Point mutations in a minibinder against a methylated-DNA methyltransferase DNA-binding domain

The starting design is a helical minibinder of 93 residues that has no well-defined position on its target. That target is a bacterial methylated-DNA-[protein]-cysteine S-methyltransferase DNA binding domain-containing protein, and the sequence used may represent a single domain of it.

Target sequence: MSRDDDCVLILAVVRRIPRGRVATYGQVAAQAGFPKRPRLAGYALSHLPTGHDLPWHRVINAQGRPSFDPEGPAYRQQLQRLADEGVPNVDGRIDLARYRWQPQSSAPVLD

Starting design: SKPKEFFSILKRLAKLYEKGDSEEDEEEIGKLDEEFVEVAEELSEKDKKRVKKIAKIGERNKEEFNKLLNNLGVEIESDKMAETLLGLFRGFN

Predicted complex (target, then binder):
Amino acid sequence: MSRDDDCVLILAVVRRIPRGRVATYGQVAAQAGFPKRPRLAGYALSHLPTGHDLPWHRVINAQGRPSFDPEGPAYRQQLQRLADEGVPNVDGRIDLARYRWQPQSSAPVLD
Amino acid sequence: SKPKEFFSILKRLAKLYEKGDSEEDEEEIGKLDEEFVEVAEELSEKDKKRVKKIAKIGERNKEEFNKLLNNLGVEIESDKMAETLLGLFRGFN
């Protein structure tokens, strides 16, 4: 499978992250079929095509933070976009226990 | 040394992510991804701070990032390789 094909799978997962939820790089990679490959998710998100509409801001690191420079514009933009979606932070940390995307629904089928 | 080992693995990962496309390359990426985490965890606190500083520079100034990595033995051969390295740093945590 080519790297481009791997990135398509990663980005398909990223597109599914709902407004008001977040996912870690490791979670995104695992859900795309690449467990233990968070760097592949980072790679995919660093090579996005021009004009994309993907919710890249919903992907954060395992510490609950953006992976960008805290003093840089991308870091502030990511946190602002998340705040606009109702996902607050405390000193740049998002509460993963509360806001982590849980893609499996609590559907009656599992009951 | 652990800092030299860290950057050596980082360089190899970046090349494999950029150009690796065989089954053997995918197996090597998986092995190196695991080894990279182990080496990163074994860095001294001083070296961990140095790595974080380099990553911060890479987010703001790609030319400075390239110069710093080249001096550390990570010869950045293209703008695409530099972007790959930044993506790997973002996914590391």

All structures and binding effects described here are computed, and none is measured. Each candidate adds a mutation to the reference, meaning the best design up to that point, and is compared with it. Mutations always refer to binder residues.

1. L88Y, in helix 5, is predicted to be deleterious. Neither the leucine form nor the larger tyrosine form can be placed reliably on the target, so no contact accounts for the difference. The starting design remains the reference.

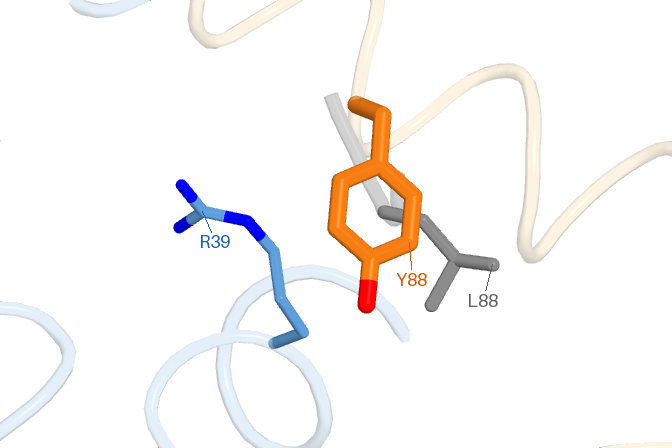
L88Y and target R39, with the old side chain in gray, the new one in orange and the target residue in blue. Dashes in these pictures mark polar contacts in a single prediction; the text counts only contacts that most of the models share.

2. K56R, in helix 3, is predicted to be beneficial. The binder now takes a defined position, with R56 just brushing target loop residues D69 and P70. The broad guanidinium group may suit this acidic loop better than a lysine amine does, although so light a contact is only a partial explanation. This candidate becomes the reference.

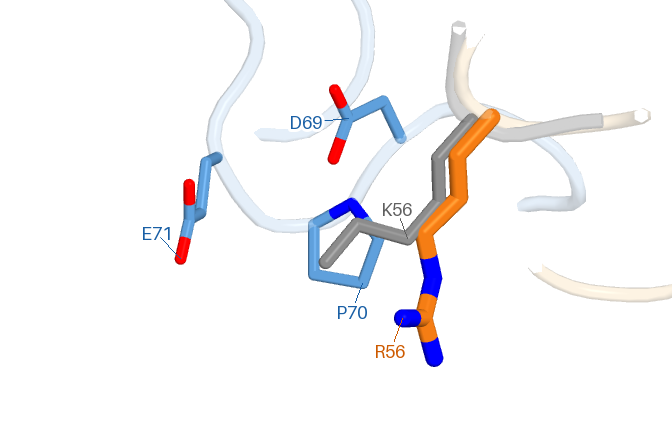
K56R beside target D69, P70 and E71.

3. With F36I, in helix 2, predicted binding is much weaker. The phenylalanine of the reference lies against target R39, whereas the isoleucine candidate has no reliable placement. A flat ring probably supports the arginine in a way that a shorter, branched side chain cannot. F36 is retained.

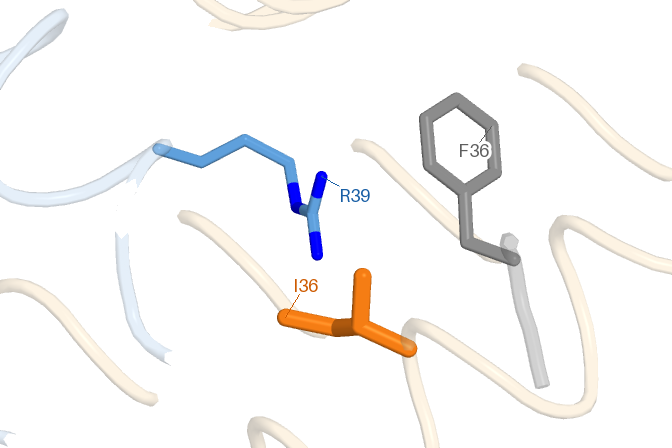
F36I and target R39, with the candidate superimposed on the pose of the reference.

4. V37D, in helix 2, is predicted to be strongly beneficial. Valine only grazes target R39, while aspartate forms a salt bridge with it, and this charge pairing is the likely source of the gain. Elsewhere, binder R56 settles against target P70, and binder R60 pairs with target E71. Binder Y17 comes to rest on target R3, giving up its backbone hydrogen bond to that residue and its contacts with target R39 and L40. The reference is now V37D/K56R.

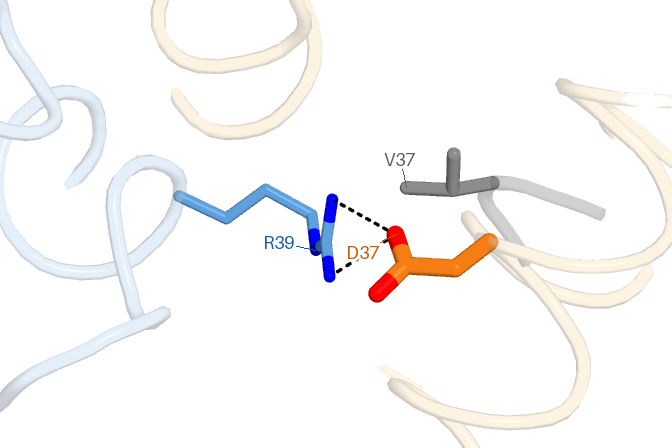
V37D beside target R39.

5. L88K makes predicted binding much weaker. In the reference, this helix 5 leucine rests against target R39; with lysine, the binder loses its defined position. Replacing a hydrophobic contact with a positive charge next to an arginine is plausibly repulsive. The mutation is discarded.

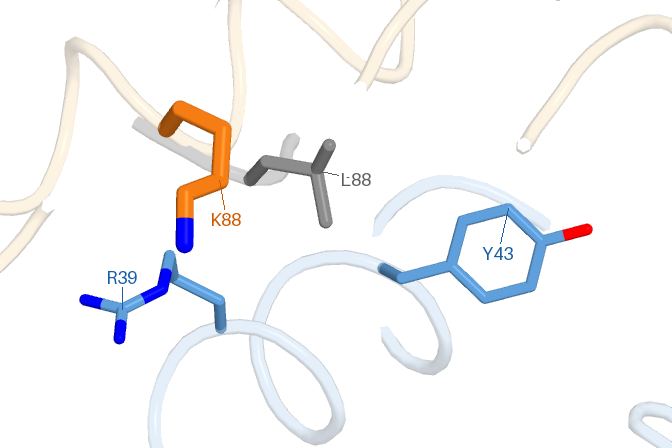
L88K overlaid on the pose of the reference, with target R39 and Y43.

6. L88H is predicted to be strongly deleterious. The leucine contact with target R39 again gives way to an uncertain placement. Histidine is mostly uncharged, so repulsion is unlikely to be the whole story at this position, and the shape and hydrophobicity of leucine probably matter. L88 stays.

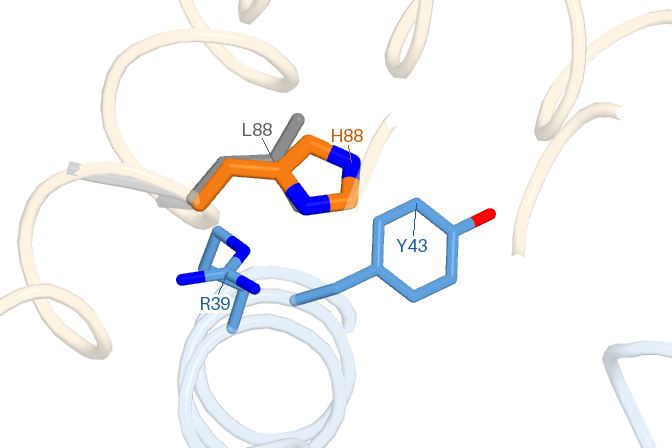
L88H with target R39 and Y43.

7. With E59Q, in helix 3, predicted binding is much stronger. Glutamate lies against target D69, putting acid beside acid. Glutamine instead hydrogen bonds to the backbone of target S67 and D69 and rests on target F68. The amide presumably helps both by removing repulsion and by supplying a hydrogen bond donor. In helix 5, binder G87 gains a main-chain hydrogen bond with target Y43, and binder R90 gains packing and a hydrogen bond with target Y25, although the salt bridge from binder R60 to target E71 is lost. The reference becomes V37D/K56R/E59Q.

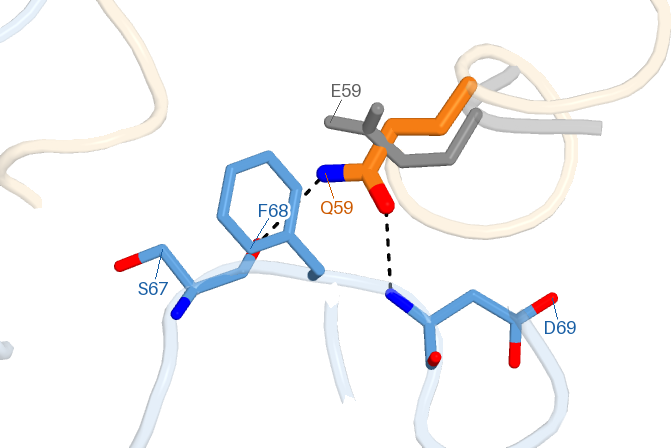
E59Q alongside target S67, F68 and D69.

8. Y17V, in helix 1, is predicted to be strongly deleterious. Tyrosine lies against target R3, L40 and Y43 and hydrogen bonds to target R37. Valine still contacts R3 and Y43 and adds a backbone hydrogen bond to R3, but it reaches neither L40 nor R37. Binder D33 also loses its packing against target R39. The site appears to need the reach and polar tip of tyrosine, which is kept.

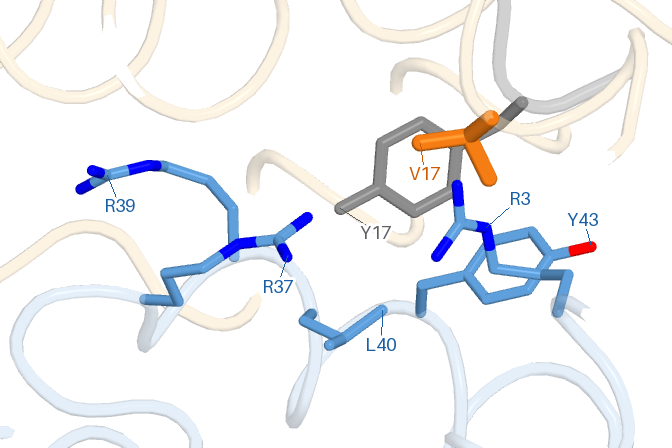
Y17V among target R3, R37, R39, L40 and Y43.

9. F92Y, in helix 5, is predicted to be neutral. Phenylalanine skims target N61 and S67, and tyrosine skims only N61, while binder D21 loses contact with target S2. The added hydroxyl finds no partner on the target, consistent with the lack of effect. The reference is unchanged.

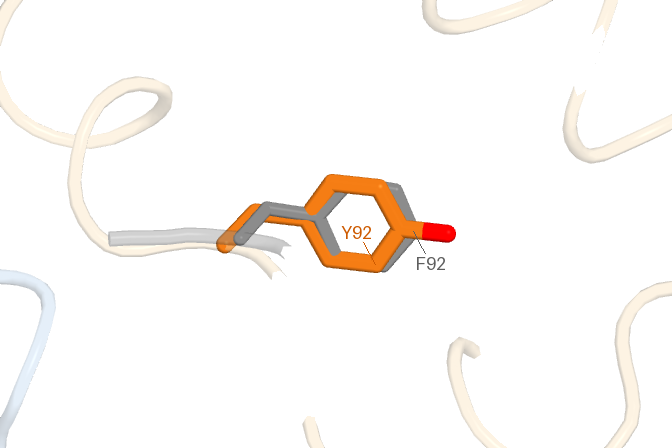
F92Y, with no target residue near enough to be drawn.

10. G91L, in helix 5, leaves predicted binding much weaker. Glycine makes only glancing contact with target Y25 and P38, whereas leucine presses against both and against target R39. Other contacts shift: binder R56 trades its packing on target D69 and P70 for a salt bridge with D69, and binder L88 and N93 meet target Y43 and F68, respectively. The added contacts do not explain the loss, though leucine may crowd a place where the helix approaches closely. Glycine is retained.

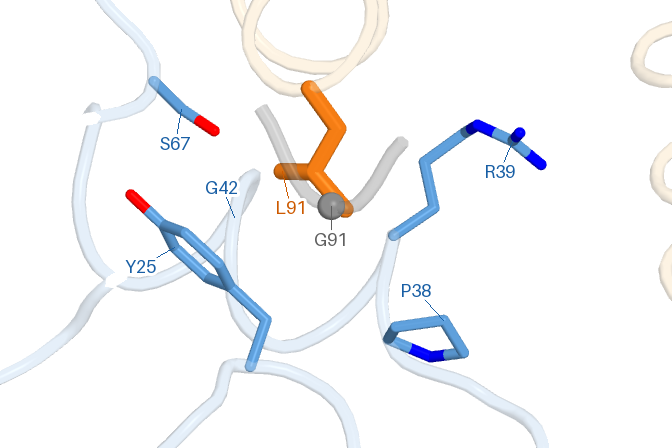
G91L with target Y25, P38, R39, G42 and S67.

11. With T84N, in helix 5, predicted binding is essentially unchanged. Both side chains rest on target Y43, and asparagine adds a hydrogen bond to target H47. Binder L88 gains contact with target Y43, while binder D21 loses target S2. The new hydrogen bond may do little more than replace one with water. The mutation is not carried forward.

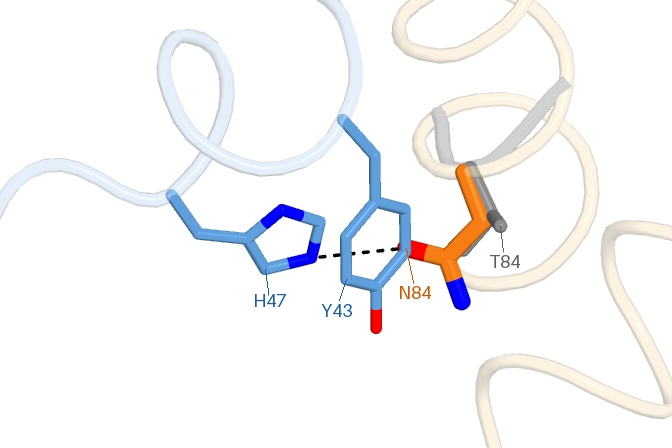
T84N beside target Y43 and H47.

12. D33Y, in helix 2, is predicted to be strongly deleterious. Aspartate forms salt bridges with target R37 and R39 and lies against the latter, while the tyrosine candidate finds no settled position. Loss of the negative charge next to these arginines is the likely cause, perhaps compounded by bulk. D33 stays.

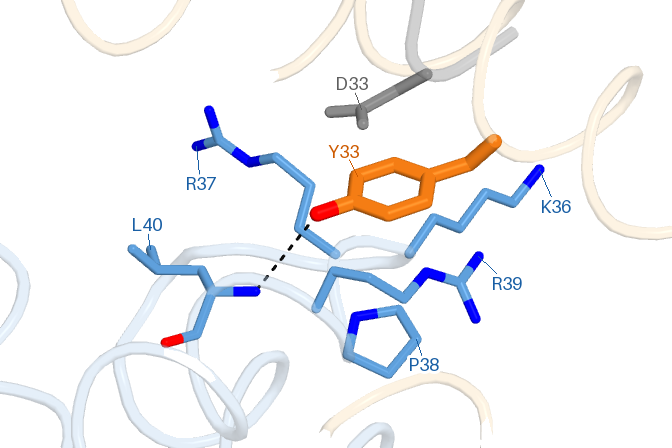
D33Y with target K36, R37, P38, R39 and L40.

13. R90S, in helix 5, gives weaker predicted binding. Arginine extends along target Y25, L45, S67 and F68, hydrogen bonding to Y25 and to the L45 backbone. Serine keeps only the packing on Y25 and a backbone hydrogen bond to S67, and binder D33 no longer lies against target R39. A short side chain apparently cannot span this surface, and R90 is retained.

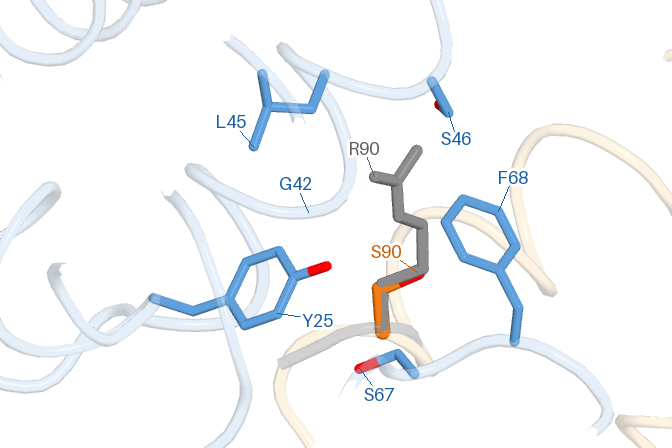
R90S among target Y25, G42, L45, S46, S67 and F68.

14. L88W is predicted to be strongly deleterious. Tryptophan rests on target R39 as leucine does, but the wider interface rearranges. Binder R56 leaves target D69 and P70, and binder Q59 loses its hydrogen bond to the target S67 backbone. New contacts, including a salt bridge from binder R60 to target E71, evidently do not compensate. The large indole may shift how the binder sits, and the reference keeps leucine.

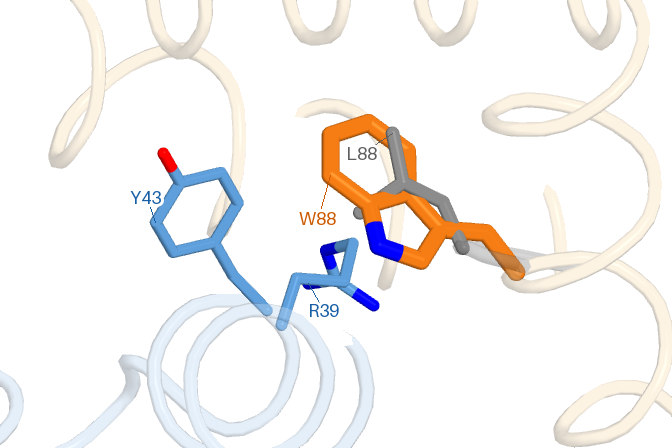
L88W with target R39 and Y43, with the reference binder superimposed on the pose of the candidate.

15. F36H, in helix 2, is predicted to be beneficial. Histidine preserves the packing against target R39 and adds a hydrogen bond to it, and binder F92 now meets the same arginine. Taken with F36I, this suggests that the position favors a flat ring, especially one able to hydrogen bond. The reference becomes F36H/V37D/K56R/E59Q.

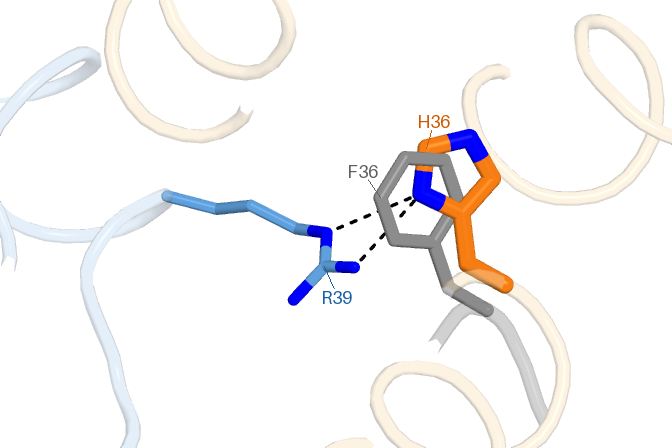
F36H beside target R39.

16. With G87Y, in helix 5, predicted binding is much weaker. Glycine sits lightly against target R39, G42, Y43 and S46, while tyrosine lies on target Y43, S46 and H47. Binder F92 loses target R39, although contacts appear elsewhere, including a salt bridge from binder D33 to target R37. As at position 91, the absence of a side chain probably allows a close approach that extra packing cannot replace. G87 is kept.

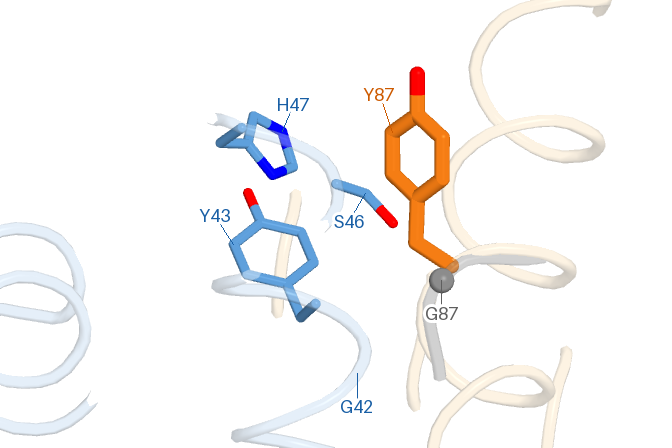
G87Y with target G42, Y43, S46 and H47.

17. E26K, in helix 2, is predicted to be neutral. Glutamate forms salt bridges with target R3 and R37 but also lies near the like charge of target D6. Lysine exchanges all of this for a hydrogen bond to the backbone of target M1. Among other shifts, binder D21 and D33 form salt bridges with target R3 and R37, respectively, which may offset the charge reversal. The reference keeps E26.

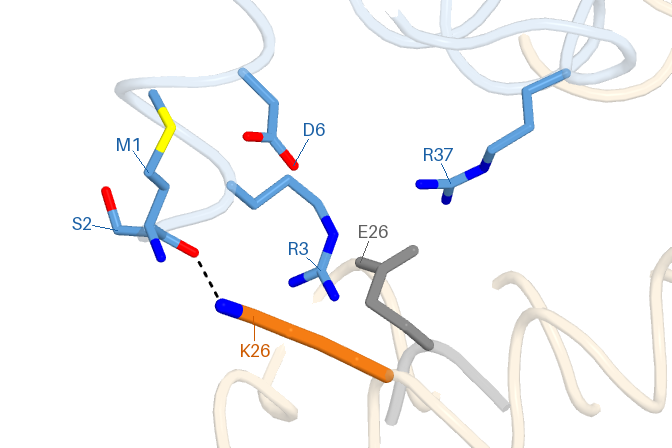
E26K among target M1, S2, R3, D6 and R37.

18. L88Y, now applied to the current reference, is predicted to be strongly deleterious. Leucine contacts target R39, and tyrosine extends further, to target L40 and Y43. Binder Y17 loses its own contact with Y43, while binder D33 gains a salt bridge with target R37. The new ring may compete with Y17 for the same surface. The mutation is again discarded.

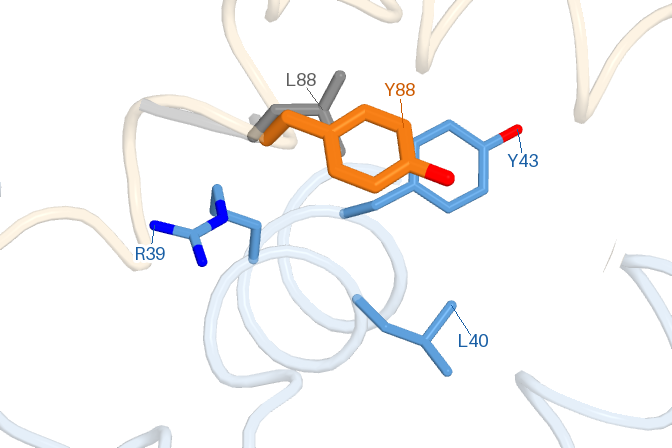
L88Y with target R39, L40 and Y43.

19. I29Q, in helix 2, makes predicted binding much weaker. Isoleucine only grazes target R3 and R37, yet the glutamine candidate cannot be placed reliably. Such light contacts do not explain so large an effect; isoleucine may instead help to hold the binder's own helices in place. I29 is retained.

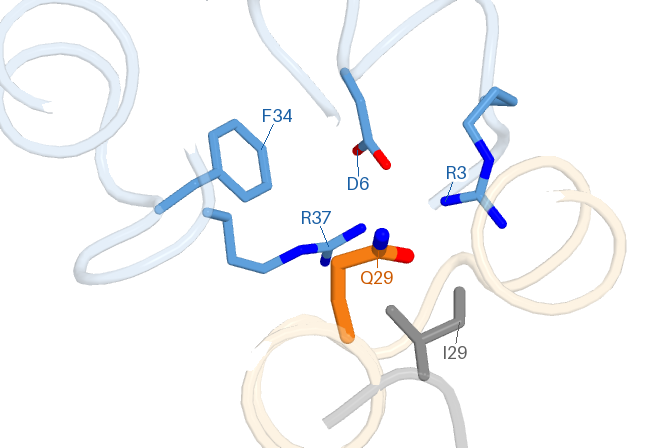
I29Q overlaid on the pose of the reference, with target R3, D6, F34 and R37.

The best design overall is candidate 15, F36H/V37D/K56R/E59Q. Its predicted binding is much stronger than that of the starting design, and its modelled interface is well defined.

Final design: SKPKEFFSILKRLAKLYEKGDSEEDEEEIGKLDEEHDEVAEELSEKDKKRVKKIARIGQRNKEEFNKLLNNLGVEIESDKMAETLLGLFRGFN

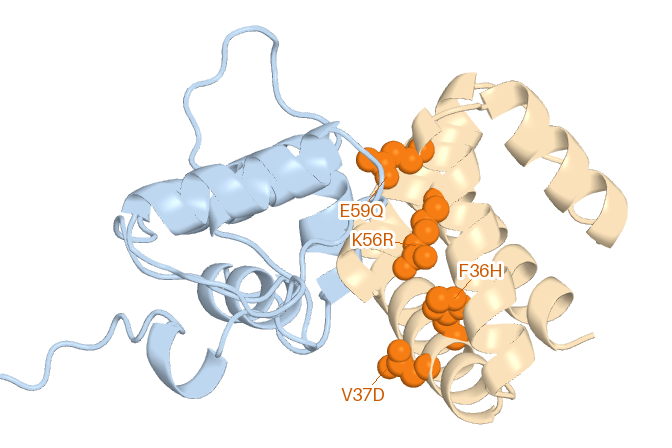
The final complex, with the target in pale blue, the binder in pale orange and the side chains that differ from the starting design as orange spheres.

The predictions favor a binder that surrounds target R39 with both negative charge and close packing. Binder D33 and D37 supply the salt bridges, position 36 offers a flat ring that preferably also hydrogen bonds, and L88 and F92 provide hydrophobic surface. Nearby, binder position 17 favors tyrosine, which spans target R3, L40 and Y43 and hydrogen bonds to target R37.

At the target loop from S67 to P70, the predictions favor arginine at binder position 56 and a neutral amide at 59, with binder R60 pairing with target D69. Binder position 90 favors the long, polar side chain of arginine, which in the final design lies on target S67 and F68 and hydrogen bonds to target Y25 and S46.

The changes to avoid, by the same predictions, are bulky residues in place of binder G87 or G91, tyrosine, tryptophan, histidine or lysine in place of L88, and glutamine in place of I29. Removing an acid that faces target R39, or placing one against target D69, is also disfavored. E26K, T84N and F92Y are each tolerated without predicted gain. On this target, added contacts alone are a poor guide, and the predictions favor side chains whose charge and size match the local surface.